# An antibody Fv against a Parcubacteria helix-turn-helix protein

An arginine stands out from a helix in this site, its positive charge sharing the surface with acidic side chains and a patch of hydrophobic ones. The target is a DNA-binding, helix-turn-helix domain protein from a Parcubacteria group bacterium, and the binder is an antibody Fv.

Target sequence: MNDLKEELRDILLRHEGPEMAITAKTMAHMFGYKDDRAIRLAIRDLITEGLPVASLTENTPGYFIVTNRQQAEQYALSIKSRLISDAIRRRDFRRAADQWLTPAVQQKLI

Starting Fv: VH: QVQLVQSGAEVKKPGSSVKVSCKASGGSLSSSSGWLSWVRQAPGQGLEWMGGINFPSGAINYAQKFQGRVTITADESTSTAYMELSSLRSEDTAVYYCARMPPVTGAHVWGQGTTVTVSS VL: DIQMTQSPSSVSTSVGDRVTITCRASQDIDRFLAWYQQKPGKAPKLLIYDATSLKSGVPSRFSGSGSGTDFTLTISTLQPEDFATYYCQQLISPAQTFGGGTKVDIK

Modelled complex:
């Protein structure tokens, strides 16, 4: 049963564009959650089902339905930027772990 | 299609407690998300929100005025919610409603009301 | 709890008149406001939800406006069946408080 997801669909369809954004904290409070994790998980499911929900974190925090391609592209680019950063972090972590776990290097760092 | 059916009228003495039931028929309490809320209306007075329970979060909230005197519970196996009000006074004489209160769409499903009369 | 201040508390009016009822919230409630009509001995009937959306089956002479803290219910041309008490309710917080009501009576 995904009635929370459908309640959030109804809310978000009335919040078009970044000036009408609604925060996950507000939606969590509305449904009696102490944090916004359930809200964010439901929004992820809505996006998977085809609802174009975006978020901008600067001067307009919260979630909204995109009204033009520029808004959609901005959010897609922010997601891509995070993916790239995480890929770099993964590469750098692997390099560090390989060097650290080499017996000679590991012994020097005691 | 979901209907809310409440327990019958009660006459109580001051200082006692009353427990009003609200049974969902044509569905279950938890089959849809949102608040199931309790609202009372004293004779000639306005609507007064008392408290509610949310599905699926399980959150329970009470109006500050009733904190400490009201207890809301639910039994999923019987699709029944309960509101118990303790330390009754004559000013608690009212009709008590349960209603589904989804935040966006408001309350379009109400119980029939339960009259509670508190008299010596 | 969020306080909802409704005005006027009553109005005496005639069939055909325009009636305006206001509701002010003690803090920003976005658009999460509902309007109800209640006749004696009956449960409240939902008229408008989400501040401006007309419930299916409600006549178009009813309209809602506003957002944030100030909201209005308008009955454009009052009909005999519209004599009733009207309530606003905020739904943004778990404590879903009502306004004090506005009784619309025949003049």
């Amino acid at each position: 049963m995904n009635d929370l997801k459908e309640e959030l669909r109804d809310i978000l369809l009335r919040h078009e564009g970044p000036e009408m954004a609604i925060t996950a904290k507000t939606m969590a409070h509305m449904f009696g959650y102490k944090d916004d994790r359930a809200i964010r998980l439901a929004i992820r499911d809505l996006i998977t089902e085809g609802l174009p929900v975006a978020s901008l974190t600067e001067n307009t925090p919260g979630y909204f339905i995109v009204t033009n391609r520029q808004q959609a592209e901005q959010y897609a680019l922010s997601i891509k930027s995070r993916l790239i950063s995480d890929a770099i972090r993964r590469r750098d972590f692997r390099r560090a772990a390989d060097q650290w776990l080499t017996p000679a290097v590991q012994q020097k760092l005691i | 299609q979901v209907q809310l059916v409440q327990s019958g009228a009660e006459v109580k003495k001051p200082g006692s407690s009353v427990k009003v039931s609200c049974k969902a028929s044509g569905g279950s309490l938890s089959s849809s998300s949102g608040w199931l809320s309790w609202v009372r209306q004293a004779p000639g007075q306005g609507l007064e929100w008392m408290g509610g329970i949310n599905f699926p979060s399980g959150a329970i909230n009470y109006a500050q005025k009733f904190q400490g005197r009201v207890t809301i519970t639910a039994d999923e196996s019987t699709s029944t919610a309960y509101m118990e009000l303790s330390s009754l006074r004559s000013e608690d004489t009212a009709v008590y409603y349960c209603a589904r209160m989804p935040p966006v769409t408001g309350a379009h499903v109400w119980g029939q009301g339960t009259t509670v009369t508190v008299s010596s | 709890d969020i306080q909802m201040t409704q005005s006027p508390s009553s109005v005496s009016t005639s069939v055909g008149d325009r009636v305006t009822i206001t509701c002010r919230a003690s803090q920003d409630i976005d658009r999460f406001l509902a309007w109800y009509q209640q006749k004696p001995g009956k449960a409240p009937k939902l008229l408008i939800y989400d501040a401006t959306s007309l419930k299916s089956g409600v006549p178009s002479r009813f309209s809602g406006s506003g957002s944030g803290t100030d909201f209005t219910l308008t009955i454009s041309t009052l009909q005999p069946e519209d004599f009733a008490t009207y309530y606003c309710q905020q739904l943004i917080s778990p404590a879903q408080t009502f306004g004090g009501g506005t009784k619309v009576d025949i003049k």

Every structure and outcome here reflects a computer model's picture of the interface, and none comes from an experiment. Binder residues carry the prefix VH or VL and are numbered sequentially along each chain; residues without a prefix belong to the target. Each mutant is made from, and compared with, the baseline, the best design up to that point.

## 1. What does VL S93->N do?

VL S93, in CDR-L3, only grazes the target's H29.

Result: Predicted affinity is about the same, and the baseline stays. The longer asparagine rests against H29, but this extra contact appears to be worth little.

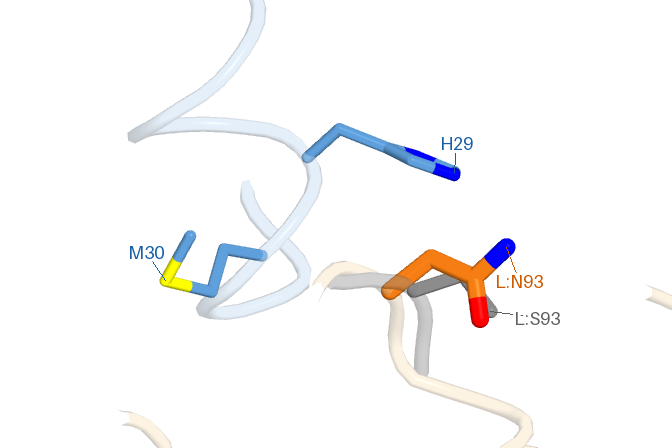
VL S93->N beside H29 and M30, with the old side chain gray, the new one orange and target residues blue. These views use one predicted model apiece and draw its polar contacts as dashes; the text counts only contacts that most of the models share.

## 2. What happens with VL I92->T and VL P94->V?

In CDR-L3, VL I92 lies against T26 and VL P94 against H29.

Result: The mutant ranks far worse and is dropped. The model no longer places it reliably on the target. Threonine offers less nonpolar surface than isoleucine, and valine lacks proline's backbone constraint. Either could unsettle the loop, but their effects cannot be separated.

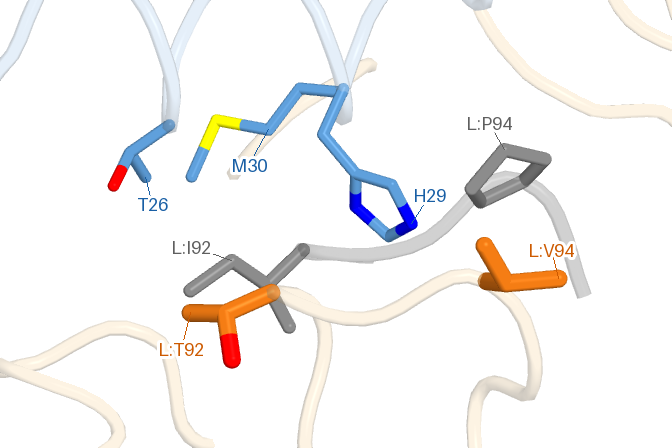
VL I92->T and VL P94->V, shown with T26, H29 and M30.

## 3. How does VH A59->L fare?

VH A59, in CDR-H2, sits against G32 in a target loop.

Result: Predicted affinity is lower, so alanine stays. Leucine reaches K34 as well as G32, VH N54 and VH S57 gain contacts with G32, and VL D30 leans on H15. However, VH N54 leaves F31 and VH S33 loses part of its hold on D3. The extra bulk probably nudges VH out of position.

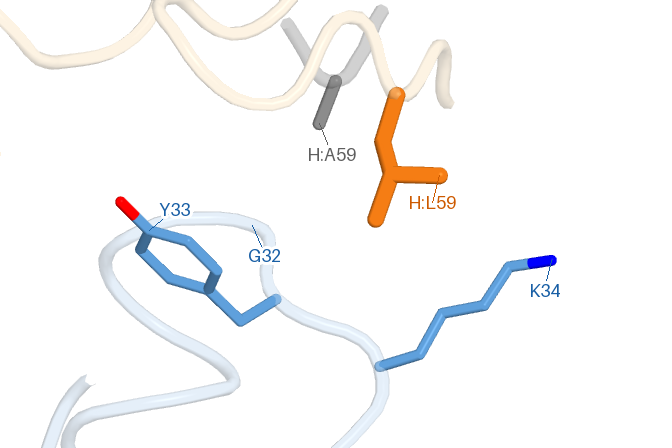
VH A59->L near G32, Y33 and K34.

## 4. What about VH N54->L?

VH N54, also in CDR-H2, rests on the ring of F31.

Result: This replacement is predicted to impair binding severely and is discarded. No dependable binding arrangement emerges. Leucine might seem a natural partner for phenylalanine, but the position may need a polar group or a flatter side chain.

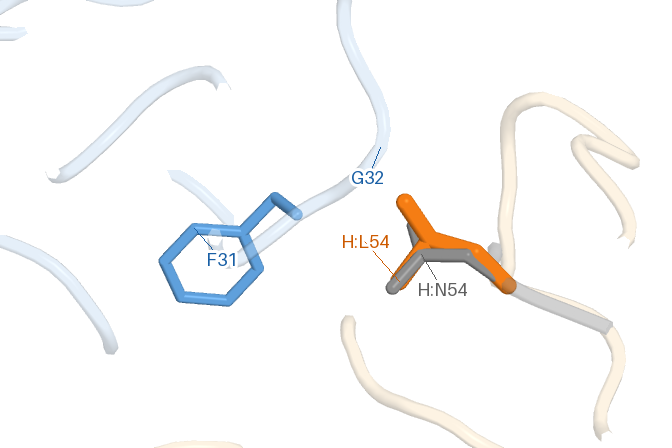
VH N54->L laid onto the earlier design's pose, with F31 and G32.

## 5. What follows from VH S33->G?

VH S33, in CDR-H1, touches D3 and hydrogen-bonds with D3 and L4, partly through their backbone.

Result: Predicted affinity is higher, and this mutant becomes the baseline. Glycine gives up those contacts and makes a backbone hydrogen bond to E7. Its flexibility may let the loop settle against the helix a turn farther along.

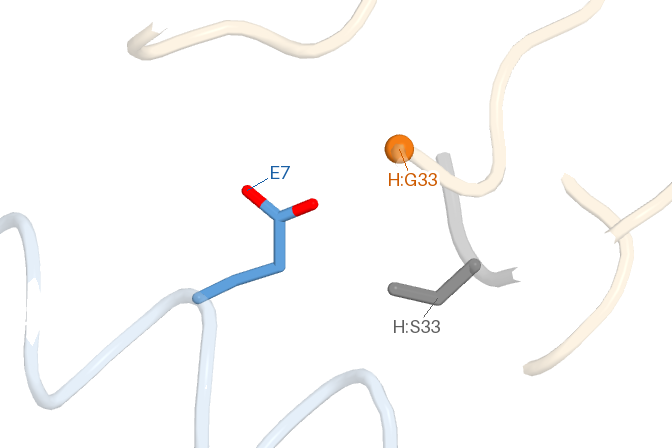
VH S33->G beside E7, with the old binder laid onto the new pose.

## 6. What does VL S53->G do?

VL S53, in CDR-L2, lies at the fringe of the interface, just brushing R14.

Result: The ranking hardly moves, and serine is retained. Glycine is equally remote from R14, which suggests that the hydroxyl contributes little.

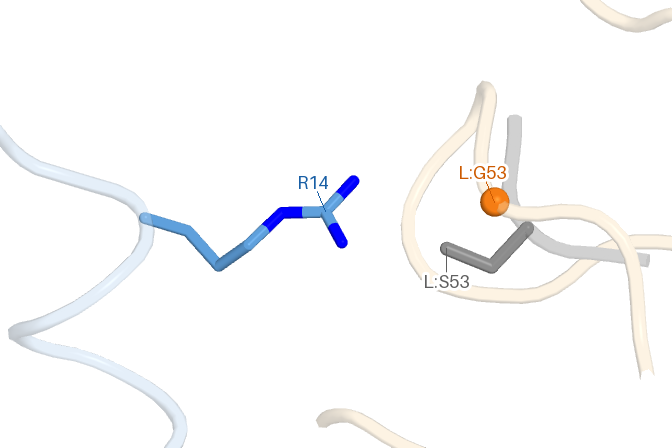
VL S53->G near R14.

## 7. How does VL D50->N fare?

VL D50, in CDR-L2, lies against R14 and forms a salt bridge with it.

Result: Predicted affinity is essentially unchanged, as is the baseline. Asparagine keeps the packing without the charge, and VL R31 no longer sits close to the similarly charged R14. That relief may offset the lost bridge, or the bridge may be worth little, as is common where water competes.

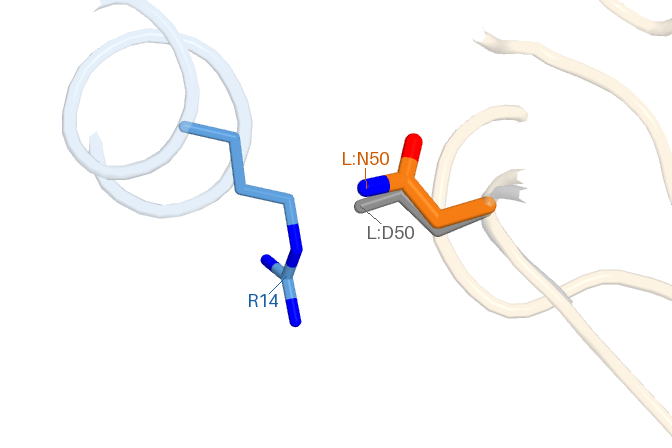
VL D50->N next to R14.

## 8. What happens with VH A59->L and VL F32->L?

VH A59 touches G32, while VL F32, in CDR-L1, nestles among I11, H15, I22 and M30.

Result: The pair ranks far worse and is set aside, with no trustworthy placement on the target. VH A59->L alone ranked worse on an earlier baseline but still docked. Losing the broad aromatic ring from this largely hydrophobic patch therefore probably adds to the damage, though VL F32->L is not tested alone.

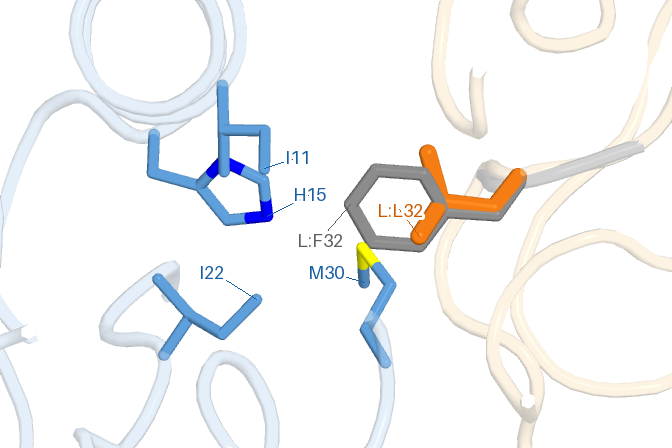
VL F32->L laid onto the earlier design's pose, with I11, H15, I22 and M30.

## 9. What about VH G33->R with VL S93->G?

VH G33 hydrogen-bonds to E7 through its backbone, and VL S93 has only a glancing contact with H29.

Result: Together they are predicted to impair binding, and neither is kept. Arginine lies against D3 and E7 without forming a salt bridge, and the backbone bond disappears. VL G93 has no stable contact, VL P94 loses H29, and VL I92 picks up M30. Crowding in CDR-H1 or a looser CDR-L3 could be responsible.

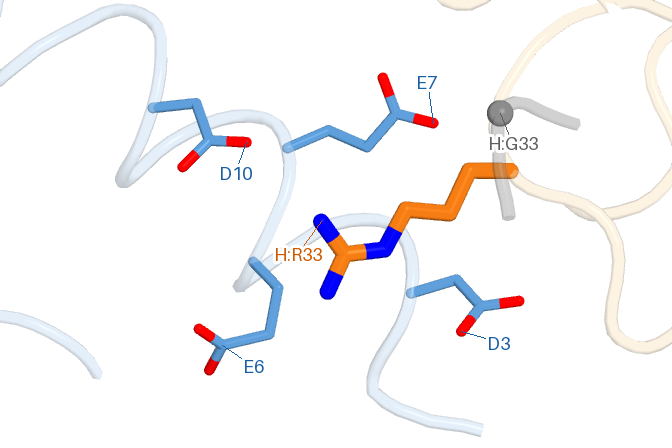
VH G33->R among D3, E6, E7 and D10.

## 10. What follows from VH G33->S and VH P56->I?

VH G33 has its backbone bond to E7, and VH P56, in CDR-H2, scarcely reaches Y33.

Result: The mutant ranks level with the baseline, which stands. Serine touches and hydrogen-bonds to E7. Isoleucine meets L4, F31 and Y33, with a backbone hydrogen bond to Y33, while VH V104 loses D10. Gains and losses may cancel, so a larger contact surface need not mean a better rank.

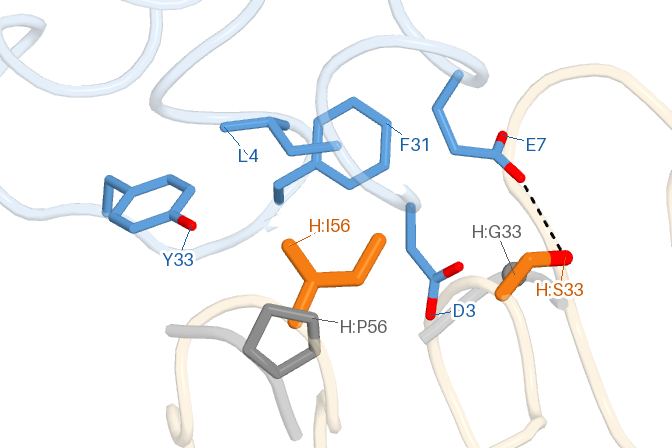
VH P56->I and VH G33->S, shown with D3, L4, E7, F31 and Y33.

## 11. What does VL Y49->E do?

VL Y49 is a framework residue in marginal contact with R14.

Result: Predicted affinity is lower, and tyrosine stays. Glutamate forms no salt bridge and still hardly reaches R14. VH P56 gains a backbone bond to Y33, VH V104 meets R14, and VL R31 moves away from it. These contacts do not explain the decline; perhaps the tyrosine supports the neighboring loops.

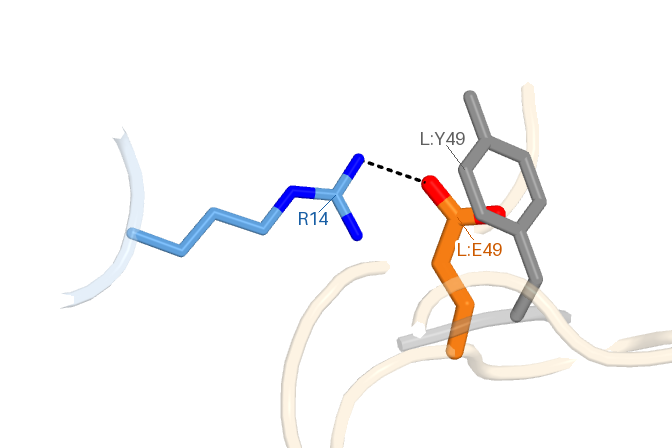
VL Y49->E near R14.

## 12. How does VL S53->D fare?

VL S53 makes only its slight contact with R14.

Result: No clear change in binding is predicted, and the replacement is not adopted. Aspartate does form a salt bridge with R14, but the attraction may only repay the cost of shedding water from the two charges.

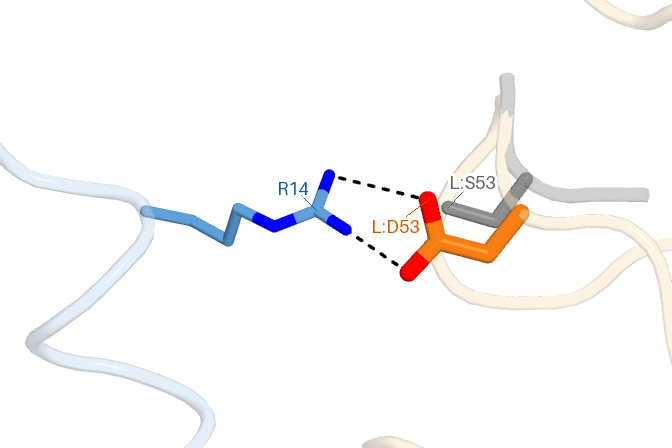
VL S53->D beside R14.

## 13. What about VH S32->G?

In this baseline, VH S32 of CDR-H1 only skims D3.

Result: The mutant ranks about the same, so serine remains. Glycine brushes D3 and E7 without engaging either firmly, suggesting that little depends on this side chain.

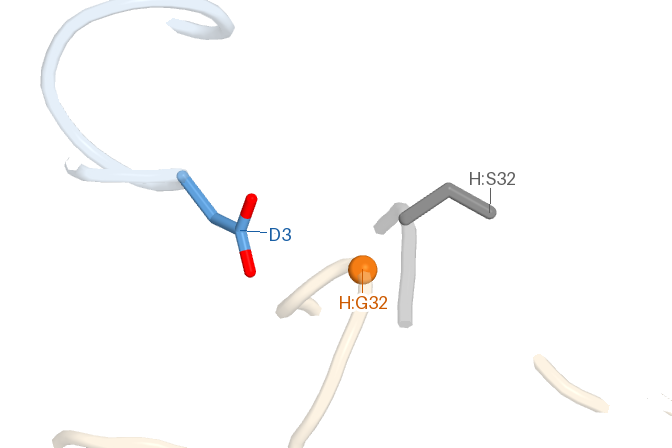
VH S32->G near D3.

## 14. What happens with VH N54->Y and VH P102->R?

VH N54 rests on F31, and VH P102, in CDR-H3, is barely within reach of E7.

Result: The pair is predicted to improve binding, and both replacements enter the baseline. Tyrosine keeps the F31 contact, arginine forms salt bridges with E7 and D10, and VH G34 gains a backbone hydrogen bond to E7. Unlike leucine, tyrosine offers a flat ring and a polar tip, while arginine complements the acidic helix face. Either or both could account for the gain.

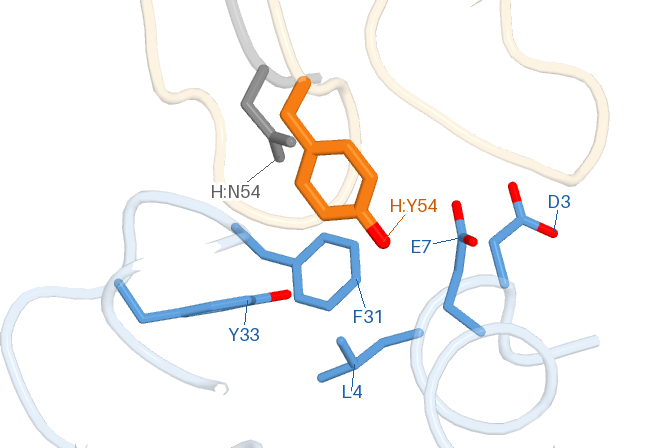
VH N54->Y with D3, L4, E7, F31 and Y33.

## 15. What follows from VH G33->S and VH R102->S?

VH G33 now only grazes D3 and E7, while VH R102 pairs with E7 and D10.

Result: Predicted affinity holds roughly steady, and the baseline is kept. VH S33 lies against E7, and VH S102 hydrogen-bonds to it. The arginine's salt bridges thus look dispensable, at least with these serines present. This hints that VH Y54 matters in the preceding gain, without proving it.

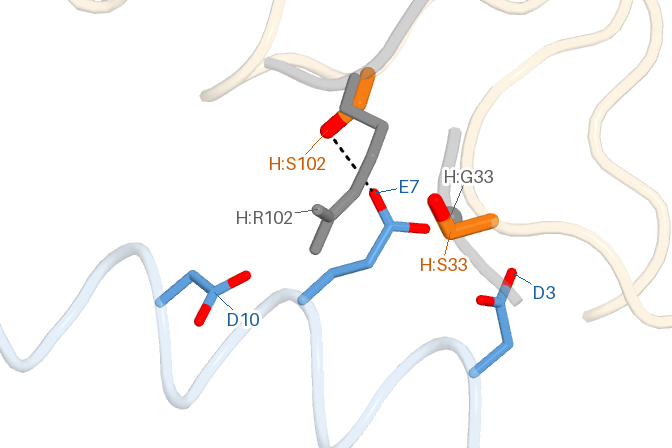
VH R102->S and VH G33->S, shown with D3, E7 and D10.

## 16. What does VH V104->H do?

VH V104, in CDR-H3, fits against D10 and I11.

Result: Predicted affinity is much lower, and valine stays. Histidine touches E7 as well as D10 and I11, VH G33 bonds to D3, and VH Y54 meets Y33. Yet VH R102 loses its bridge to D10, and the hydrogen bonds from VH S57 to F31 and VL D30 to H15 vanish. The larger, more polar ring probably shifts both chains out of register.

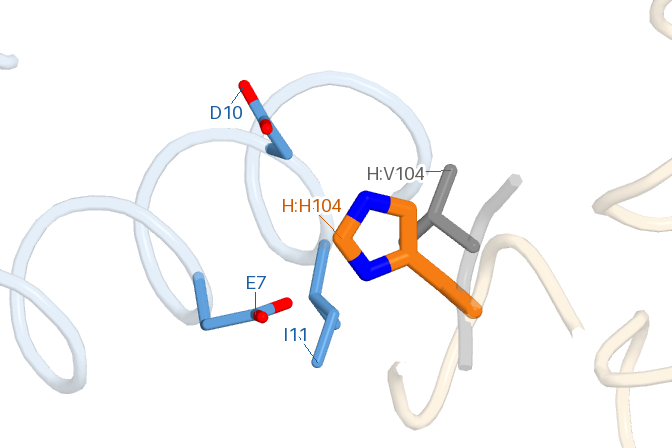
VH V104->H against E7, D10 and I11.

## 17. How does VL D50->A fare?

VL D50 still has its packing and salt bridge with R14.

Result: The ranking is much the same, leaving the baseline in place. Alanine touches R14 despite having no charge. As with asparagine, the salt bridge seems expendable.

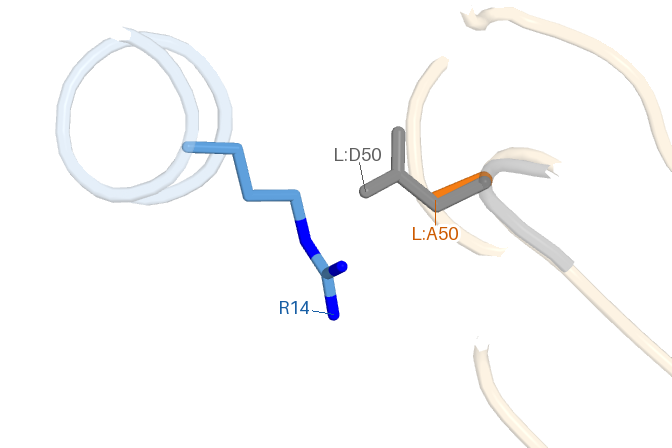
VL D50->A next to R14.

## 18. What about VL D50->W?

The starting point is again VL D50, lying against R14 and paired with its charge.

Result: This mutant ranks better and becomes the baseline. Tryptophan gives up the salt bridge but covers both R14 and H15. Its broad ring may allow a cation-pi interaction with arginine and bury surface that aspartate, asparagine and alanine cannot.

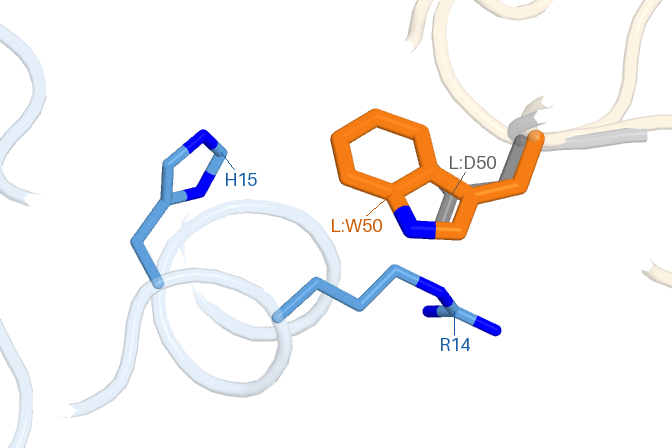
VL D50->W with R14 and H15.

## What does this target want from a binder?

The best design overall is mutant 18, carrying VH S33->G, VH N54->Y, VH P102->R and VL D50->W. It ranks far better than the starting Fv, and its interface is modelled with confidence.

Final Fv: VH: QVQLVQSGAEVKKPGSSVKVSCKASGGSLSSSGGWLSWVRQAPGQGLEWMGGIYFPSGAINYAQKFQGRVTITADESTSTAYMELSSLRSEDTAVYYCARMRPVTGAHVWGQGTTVTVSS VL: DIQMTQSPSSVSTSVGDRVTITCRASQDIDRFLAWYQQKPGKAPKLLIYWATSLKSGVPSRFSGSGSGTDFTLTISTLQPEDFATYYCQQLISPAQTFGGGTKVDIK

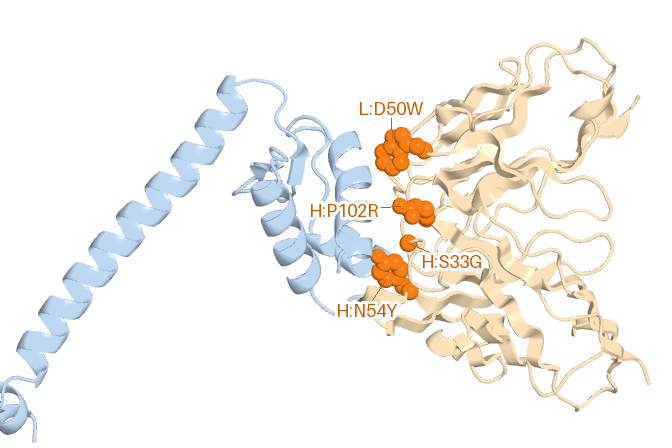
The whole final complex, with the target pale blue, the binder pale orange and side chains that differ from the start as orange spheres.

The predictions favor aromatic rings at the main contacts. VL F32 covers I11, H15, I22 and M30, and VL W50 covers R14 and H15. VH W35 lies on F31 and G32 and hydrogen-bonds to the M30 backbone. VH Y54 combines packing on F31 with a hydrogen bond to E7.

Between the rings, they favor compact nonpolar side chains: VH V104 against D10, I11 and R14, and VH A59 against G32. VH P103 meets M30 and F31, while VL I92 and VL P94 cover T26, H29 and M30. Hydrogen bonds complete the fit, from the VH G34 backbone to E7, VH S57 to the F31 backbone, and VL D30 to H15. A small residue, glycine in particular, suits VH 33.

Charge pairing appears secondary. Adding or removing a salt bridge to R14 leaves the rank level unless something more is gained, and the VH R102 bridges are not among the final design's contacts. The predictions argue against extra bulk at VH 59 or VH 104, leucine at VH 54 and glutamate at VL 49. Less certainly, because the evidence comes from paired replacements, they also discourage arginine at VH 33, shrinking VL F32, and disturbing VL I92 and VL P94.